# Mutating a minibinder against a bacterial DUF3467 domain-containing protein

Target sequence: MEQKARKVDIELGEKESEGIYSNLALITHTPSEFIIDFARVLPGLAKAKVYARIVMTPQHAKLLENALSENIRKYENRHGKIKVAGPEEKDIGFQVPKT

Starting binder: QNIVLRINFKFTVGGEEYYLQIVFFDVDRETIAEIVKSMIEEFIEEASEDDDYDGEEPTEALQALLNAYKFLSTDEEEVEALEALVEKFLNQ

A model of the two together, with the target as the first chain:
Amino acid sequence: MEQKARKVDIELGEKESEGIYSNLALITHTPSEFIIDFARVLPGLAKAKVYARIVMTPQHAKLLENALSENIRKYENRHGKIKVAGPEEKDIGFQVPKT
Amino acid sequence: QNIVLRINFKFTVGGEEYYLQIVFFDVDRETIAEIVKSMIEEFIEEASEDDDYDGEEPTEALQALLNAYKFLSTDEEEVEALEALVEKFLNQ
């Protein structure tokens, strides 16, 4: 005798199972949503292509940030610190003024 | 040589401020430079087709792109040419 259980199925489509390599991100927001574009700089061309656009509420974006940070912390606890930049890191453009 | 580069933009549309951040995670400098140059050229081309285009909003974006190009490029002749193009557009 089998009870009819409620469950949430997560399906990964055939196309999506291949994944996307991303080396470029474009992040913007409005009062109502965050937009994160995951893109790839194309080898041999001075061009980039957006492969996935993620739209979420500001609340969901903040929760995602927290979850990603926790996963990174767990990774670093097991594998050591992630080195993200050498001397060639640069931050250009609009800056919030300091008093 | 591969680098991490963040370019930050602020736009004002209808009194509302919008922010865009472009993050290259690990891309060679020369490829980023060519992409940034293309962005500058396309921005100017699109804005020039709109005779009513207001110069205030594009100034910050073009300056950020130009500063990124100057950081990336070692070709002073290309930098000077691109600076001149941007200055000509901004001064109309």

Every structure and effect described here was predicted, and none comes from a binding measurement.

## Trial 1: F25M and T31D

Binder F25, on strand 2, paired its backbone with target N23 and packed against N23, L24 and A25. Binder T31, on helix 1, only grazed target V41, L45 and A46.

The pair was predicted to boost binding and became the best design so far. M25 kept the pairing but lost contact with target A25, while D31 hydrogen-bonded to the backbone of target G44. That bond may have anchored helix 1, though neither mutation was tested alone.

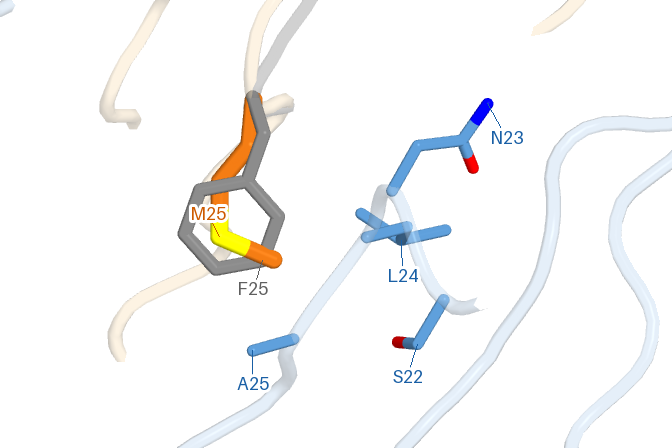
F25M beside target S22, N23, L24 and A25, with the old side chain gray, the new one orange and target residues blue. Throughout, dashed lines are the polar contacts of just the one model drawn; the text counts only contacts that most of the models share.

## Trial 2: I3R, Y18T, Q21I and D31N

Binder I3 packed against target E88, and binder Y18 against target T30. Binder Q21 paired its backbone with target I27, and D31 held the new bond to target G44.

Computed binding fell sharply, and the variant was dropped. No reliable bound arrangement emerged, so the loss could not be traced to any one mutation.

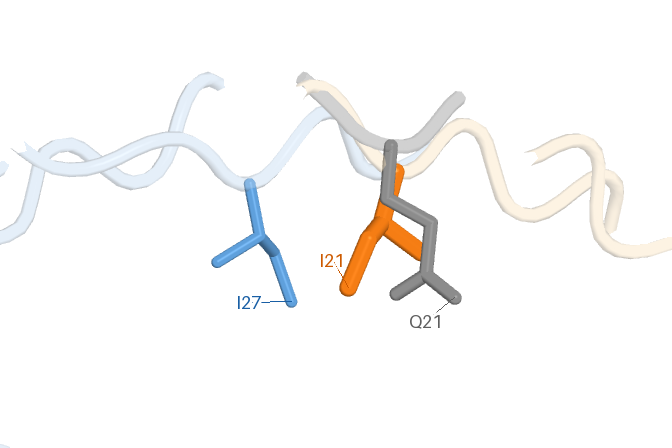
Q21I beside target I27.

## Trial 3: Q21K and I22L

On binder strand 2, Q21 made backbone hydrogen bonds with target I27, and I22 rested against target L26.

These mutations were predicted to be neutral and were not kept. Both interactions survived, probably because lysine offers the same backbone groups and leucine a similar hydrophobic surface.

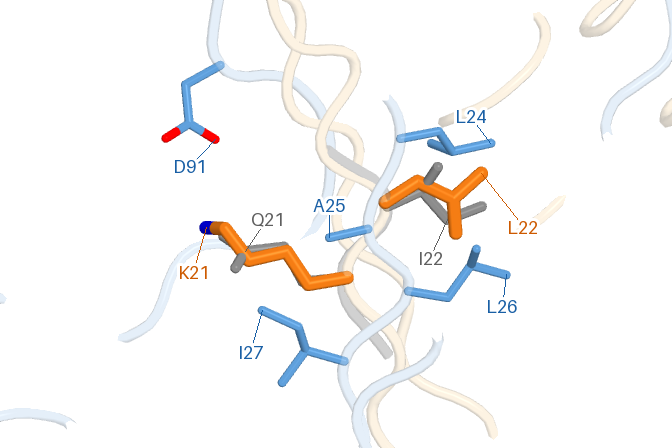
Q21K and I22L with target L24, A25, L26, I27 and D91.

## Trial 4: K10M and A64V

Binder K10, on strand 1, lay against target F94. Binder A64, on helix 2, just reached target I92 and G93.

Computed binding hardly moved, so the best design so far stood. M10 still met target F94, as a lysine's hydrocarbon stem can. V64 packed against target G93 and binder A68 against target I92, with no evident benefit.

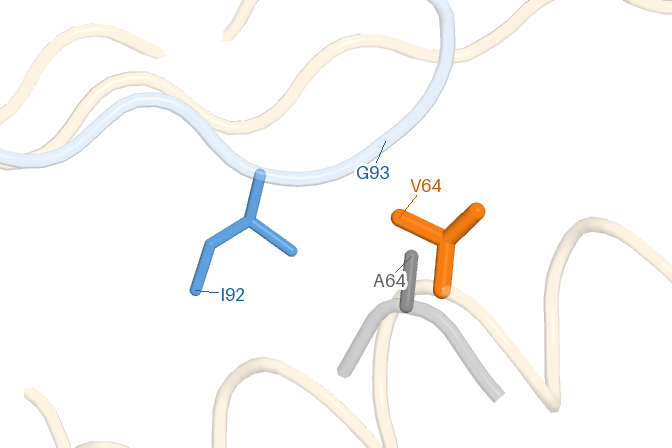
A64V near target I92 and G93.

## Trial 5: Q1V and V4K

Binder Q1 had no lasting target contact in the best design so far. Binder V4, on strand 1, packed against target E89 and paired its backbone with target K90.

The variant was expected to be a weaker binder and was discarded. K4 formed a salt bridge with target E89, but its backbone pairing disappeared, as did binder I35's contact with target K47. An exposed charge pair may have been poor compensation for the strand pairing.

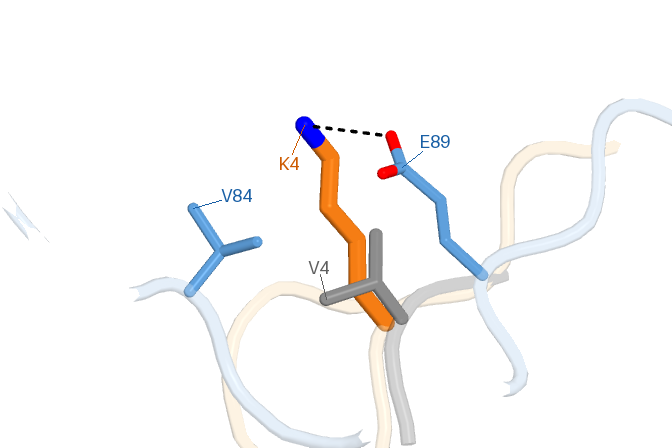
V4K with target V84 and E89.

## Trial 6: R6H and K10I

Binder R6 formed salt bridges with target E89 and D91 and paired its backbone with target K90 and I92. Binder K10 touched target F94.

Together the mutations were predicted to diminish binding, and neither was kept. H6 lost the salt bridges and the pairing, and binder I10 and Y19 both lost target F94. Histidine, shorter and mostly uncharged, probably suited this acidic patch poorly, although I10 may have shared the blame.

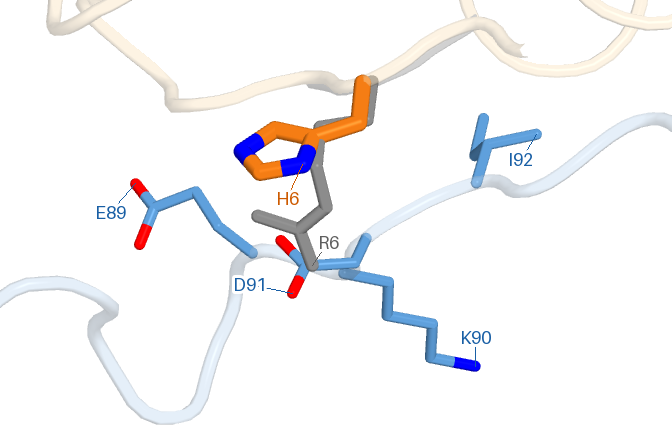
R6H with target E89, K90, D91 and I92.

## Trial 7: R29H and F71Q

Binder R29, on helix 1, made a salt bridge with target E88. Binder F71, on helix 2, covered target K90 and I92.

Computed binding went down, and the variant was set aside. Neither new residue held on to the target, and binder V4 and L5 lost their contacts with target K90. The target's strand appeared to have loosened once both helix contacts were gone.

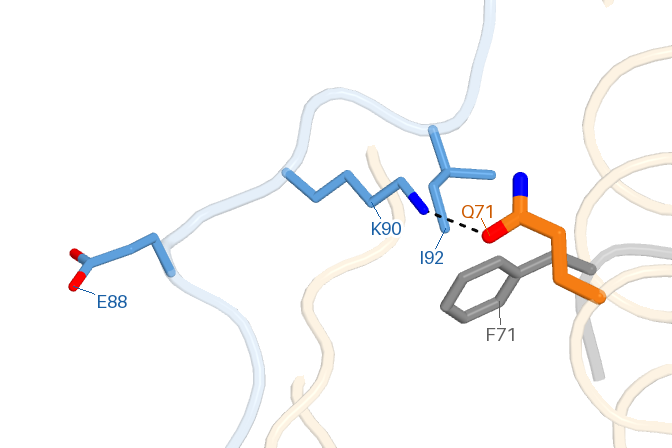
F71Q near target E88, K90 and I92.

## Trial 8: L5E and A68I

Binder L5, on strand 1, packed against target K90 and I92. Binder A68, on helix 2, brushed the same I92.

This variant was expected to be a far weaker binder and was rejected. Its placement on the target was too uncertain to read contacts from. A charge beside hydrophobic target I92, crowding by the larger binder I68, or both could have been responsible.

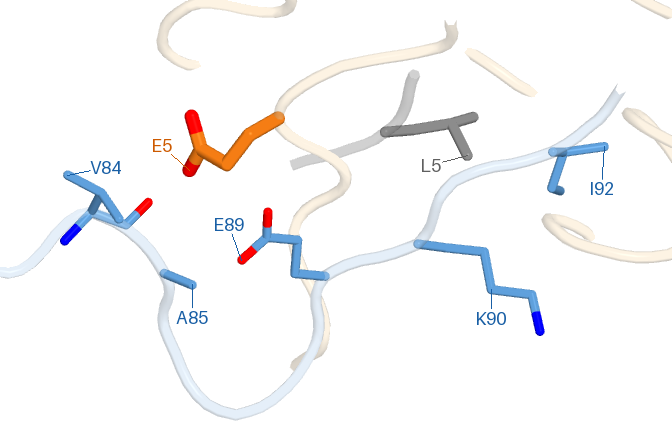
L5E, with the variant laid onto the earlier design's pose, near target V84, A85, E89, K90 and I92.

## Trial 9: N8H and L20A

Binder N8 hydrogen-bonded to target D91, paired its backbone with target I92 and F94, and packed against F94. Binder L20 skimmed target L26, I27 and T28.

The pair was expected to leave affinity about the same and was not adopted. H8 kept the D91 bond and the pairing, while A20 settled against target T28. Binder Y19 traded its bond to target T28 for pairing with H29. Small gains and losses may have cancelled.

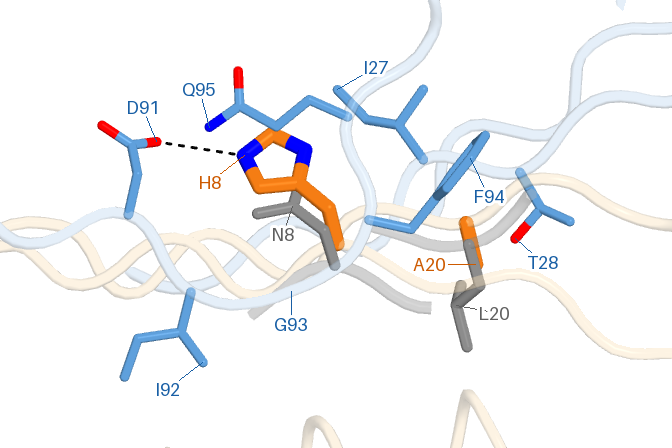
N8H and L20A with target I27, T28, D91, I92, G93, F94 and Q95.

## Trial 10: V4N and E34L

Binder V4 sat against target E89 and paired with target K90. Binder E34, on helix 1, touched target A46.

The mutations were expected to enhance affinity, and both entered the best design so far. Unlike K4 earlier, N4 preserved the pairing, and it added a hydrogen bond to the backbone of target A85. L34 packed against target G44, binder D31 reached target P43, and binder E42 formed a salt bridge with target K47. Either the new hydrogen bond or a better-seated helix could explain the gain.

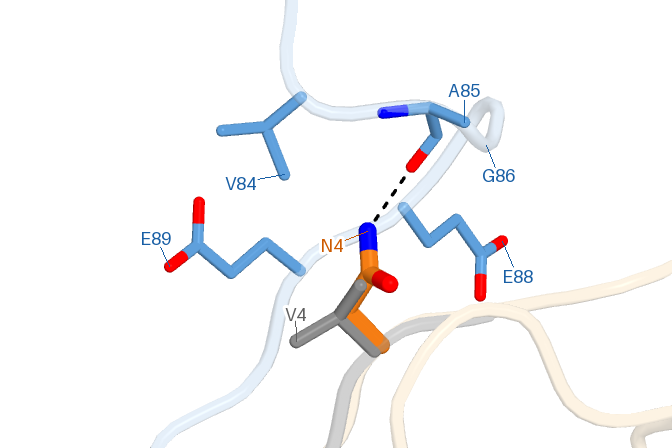
V4N with target V84, A85, G86, E88 and E89.

## Trial 11: R6K, I35Q, D51G and E78A

Binder R6 made a salt bridge with target D91 alongside its backbone pairing. Binder I35 packed against target V41 and A46, while binder D51 and E78 had no stable target contacts.

Computed binding stayed level, and nothing was carried forward. K6 retained the salt bridge and pairing, suggesting that lysine could stand in for arginine. Q35 exchanged the old contacts for packing against target A48 and a hydrogen bond to its backbone.

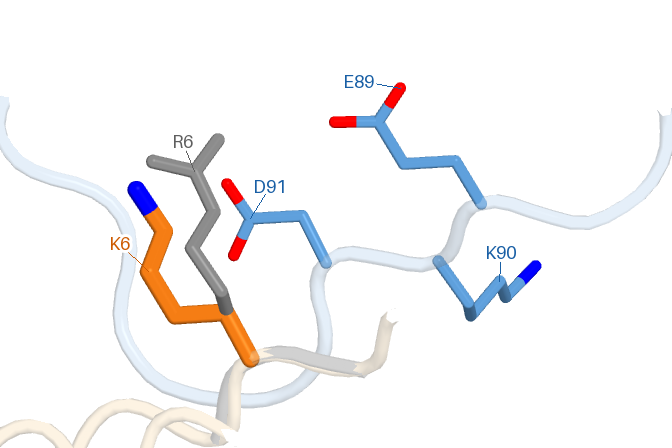
R6K with target E89, K90 and D91.

## Trial 12: I3L and Y19N

Binder I3 by then had no persistent target contact. Binder Y19 hydrogen-bonded through its backbone to target T28 and leaned on target H29.

The predicted effect was neutral, leaving the best design so far unchanged. L3 only grazed target P87. N19 kept the backbone bond but lost the H29 packing, so the aromatic ring seemed dispensable here.

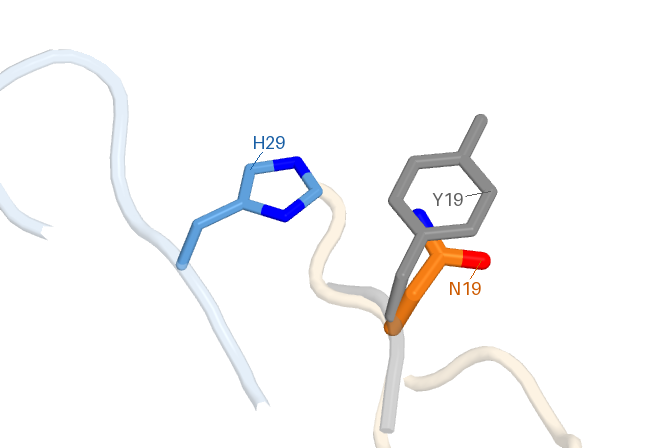
Y19N beside target H29.

## Trial 13: N8S, E17D, L20R and E30K

Binder N8 paired with target I92 and F94 and hydrogen-bonded to D91, and binder L20 lightly touched target L26 to T28. Binder E17 and E30 made no lasting target contact.

Computed binding went up, making this the best design so far. S8 kept only the backbone pairing, and R20 hydrogen-bonded to target T28. Nearby, binder E16 met target T30, Y18 met target T28, and Y19 switched from target T28 to pairing with H29. D17 scarcely reached the target and K30 stayed clear. A closer fit along strand 2 plausibly helped, but no mutation was isolated.

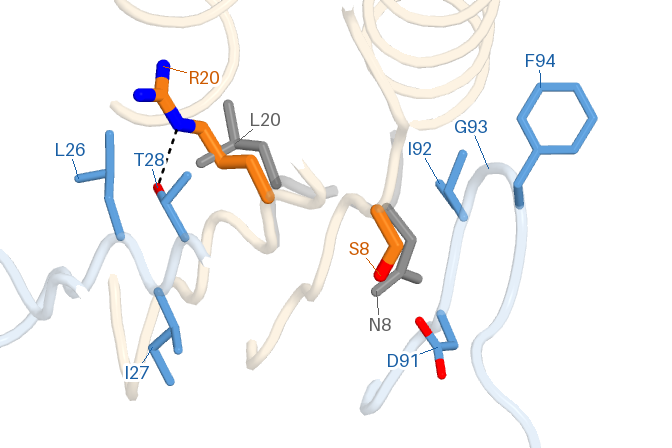
N8S and L20R with target L26, I27, T28, D91, I92, G93 and F94.

## Trial 14: R6K and I35V

Binder R6 held its salt bridge to target D91, and binder I35 lay against target V41 and A46.

The variant was expected to bind about as well and was not retained. Both conservative replacements preserved their contacts, although binder V23 stopped packing against target A25.

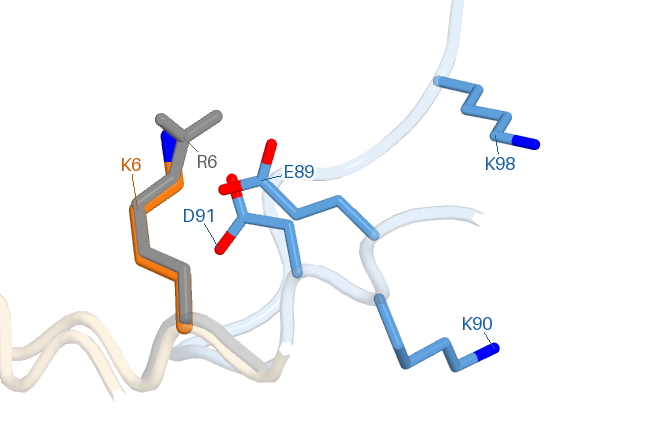
R6K with target E89, K90, D91 and K98.

## Trial 15: S8K, Y19W, F24L and A64F

Binder S8 paired with target I92 and F94, and binder Y19 with target H29. Binder F24 packed against target L24 and V41, while binder A64 lay at the edge of target I92 and G93.

The combination was predicted to be strongly deleterious and was abandoned. No dependable complex was obtained. Added bulk at binder positions 8, 19 and 64, or lost packing at 24, were possible but unresolved causes.

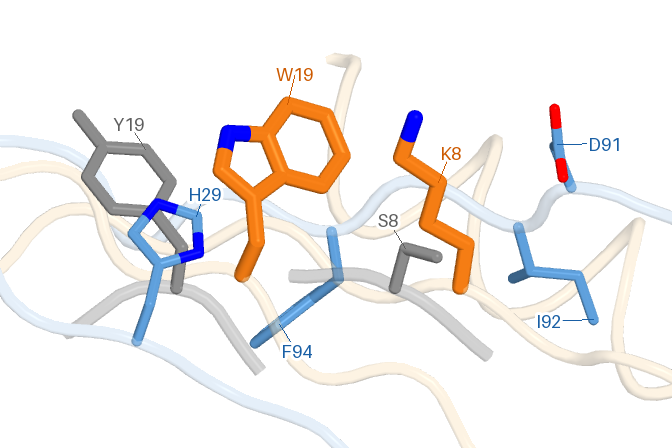
S8K and Y19W with target H29, D91, I92 and F94.

## Trial 16: E45K and F71E

Binder E45, on helix 1, had no regular target partner. Binder F71 packed against target K90 and I92.

Computed binding was essentially unchanged, and the mutations were not kept. Unlike Q71 earlier, E71 still touched target I92, and it formed a salt bridge with target K90 that may have made up for the ring. Binder R29 lost its bridge to target E88, while binder R6 gained one to target E89.

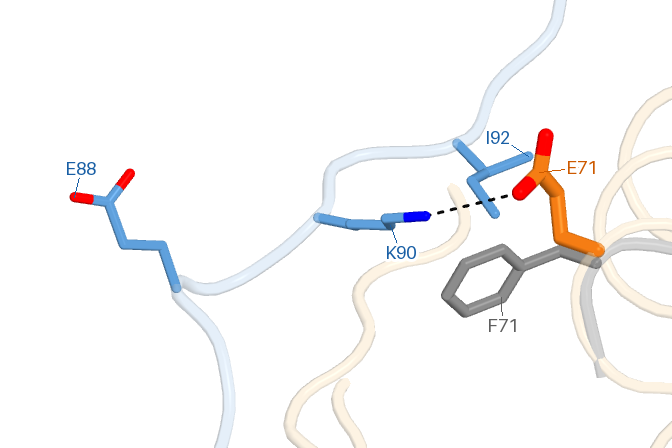
F71E with target E88, K90 and I92.

## Trial 17: R6K and G55K

Binder R6 paired with target K90 and I92 and formed a salt bridge with D91. Binder G55, in a loop, made no sustained target contact.

These mutations were predicted to be neutral and were left out. K55 stayed off the target. K6 lost the salt bridge this time but kept the pairing, suggesting that the pairing mattered more.

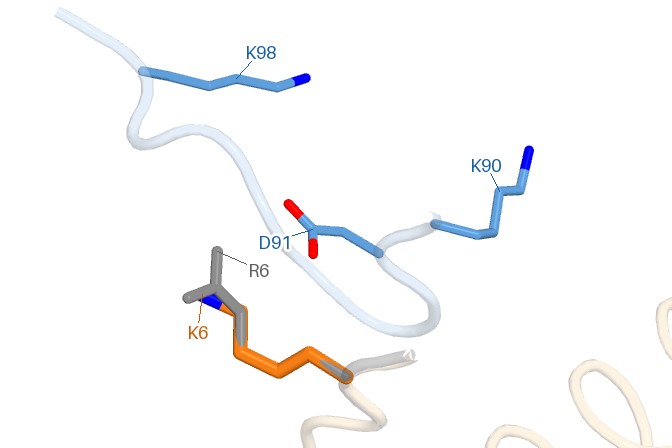
R6K with target K90, D91 and K98.

## The resulting design

The best design overall came from trial 13 and carried V4N, N8S, E17D, L20R, F25M, E30K, T31D and E34L. It was expected to be a far stronger binder than the start, with a confidently modelled interface.

Final binder: QNINLRISFKFTVGGEDYYRQIVFMDVDRKDIALIVKSMIEEFIEEASEDDDYDGEEPTEALQALLNAYKFLSTDEEEVEALEALVEKFLNQ

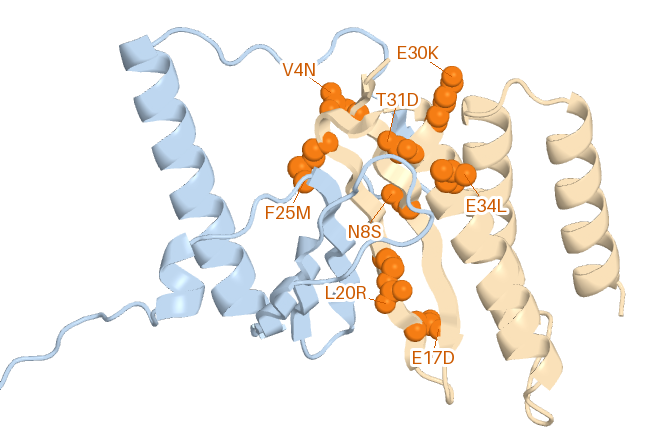
The whole final complex, with the target pale blue, the binder pale orange and side chains that differ from the start as orange spheres.

## What the predictions favor against this target

The predictions favored backbone pairing along two target strands: binder positions 4, 6 and 8 with target K90 to F94, and binder 19, 21, 23 and 25 with target N23 to H29. The favored binder side chains were asparagine at 4, a long basic residue at 6, serine at 8, arginine at 20 and methionine at 25, each tested only alongside other mutations.

Hydrophobic binder residues covered the nonpolar patches: L5 and F71 at target I92, isoleucine or leucine at 22 against target L26, and F24 and I35 at target V41. Against the target's P43 to K47 loop, the predictions favored binder D31, L34 and E42.

They argued against mutations that broke strand pairing, even in exchange for a salt bridge, and against stripping the helix contacts at binder 29 and 71 together. Charge or added bulk beside target I92 at binder 5 and 68 also deserved caution, as did the combinations in trials 2 and 15, whose individual culprits remained unknown.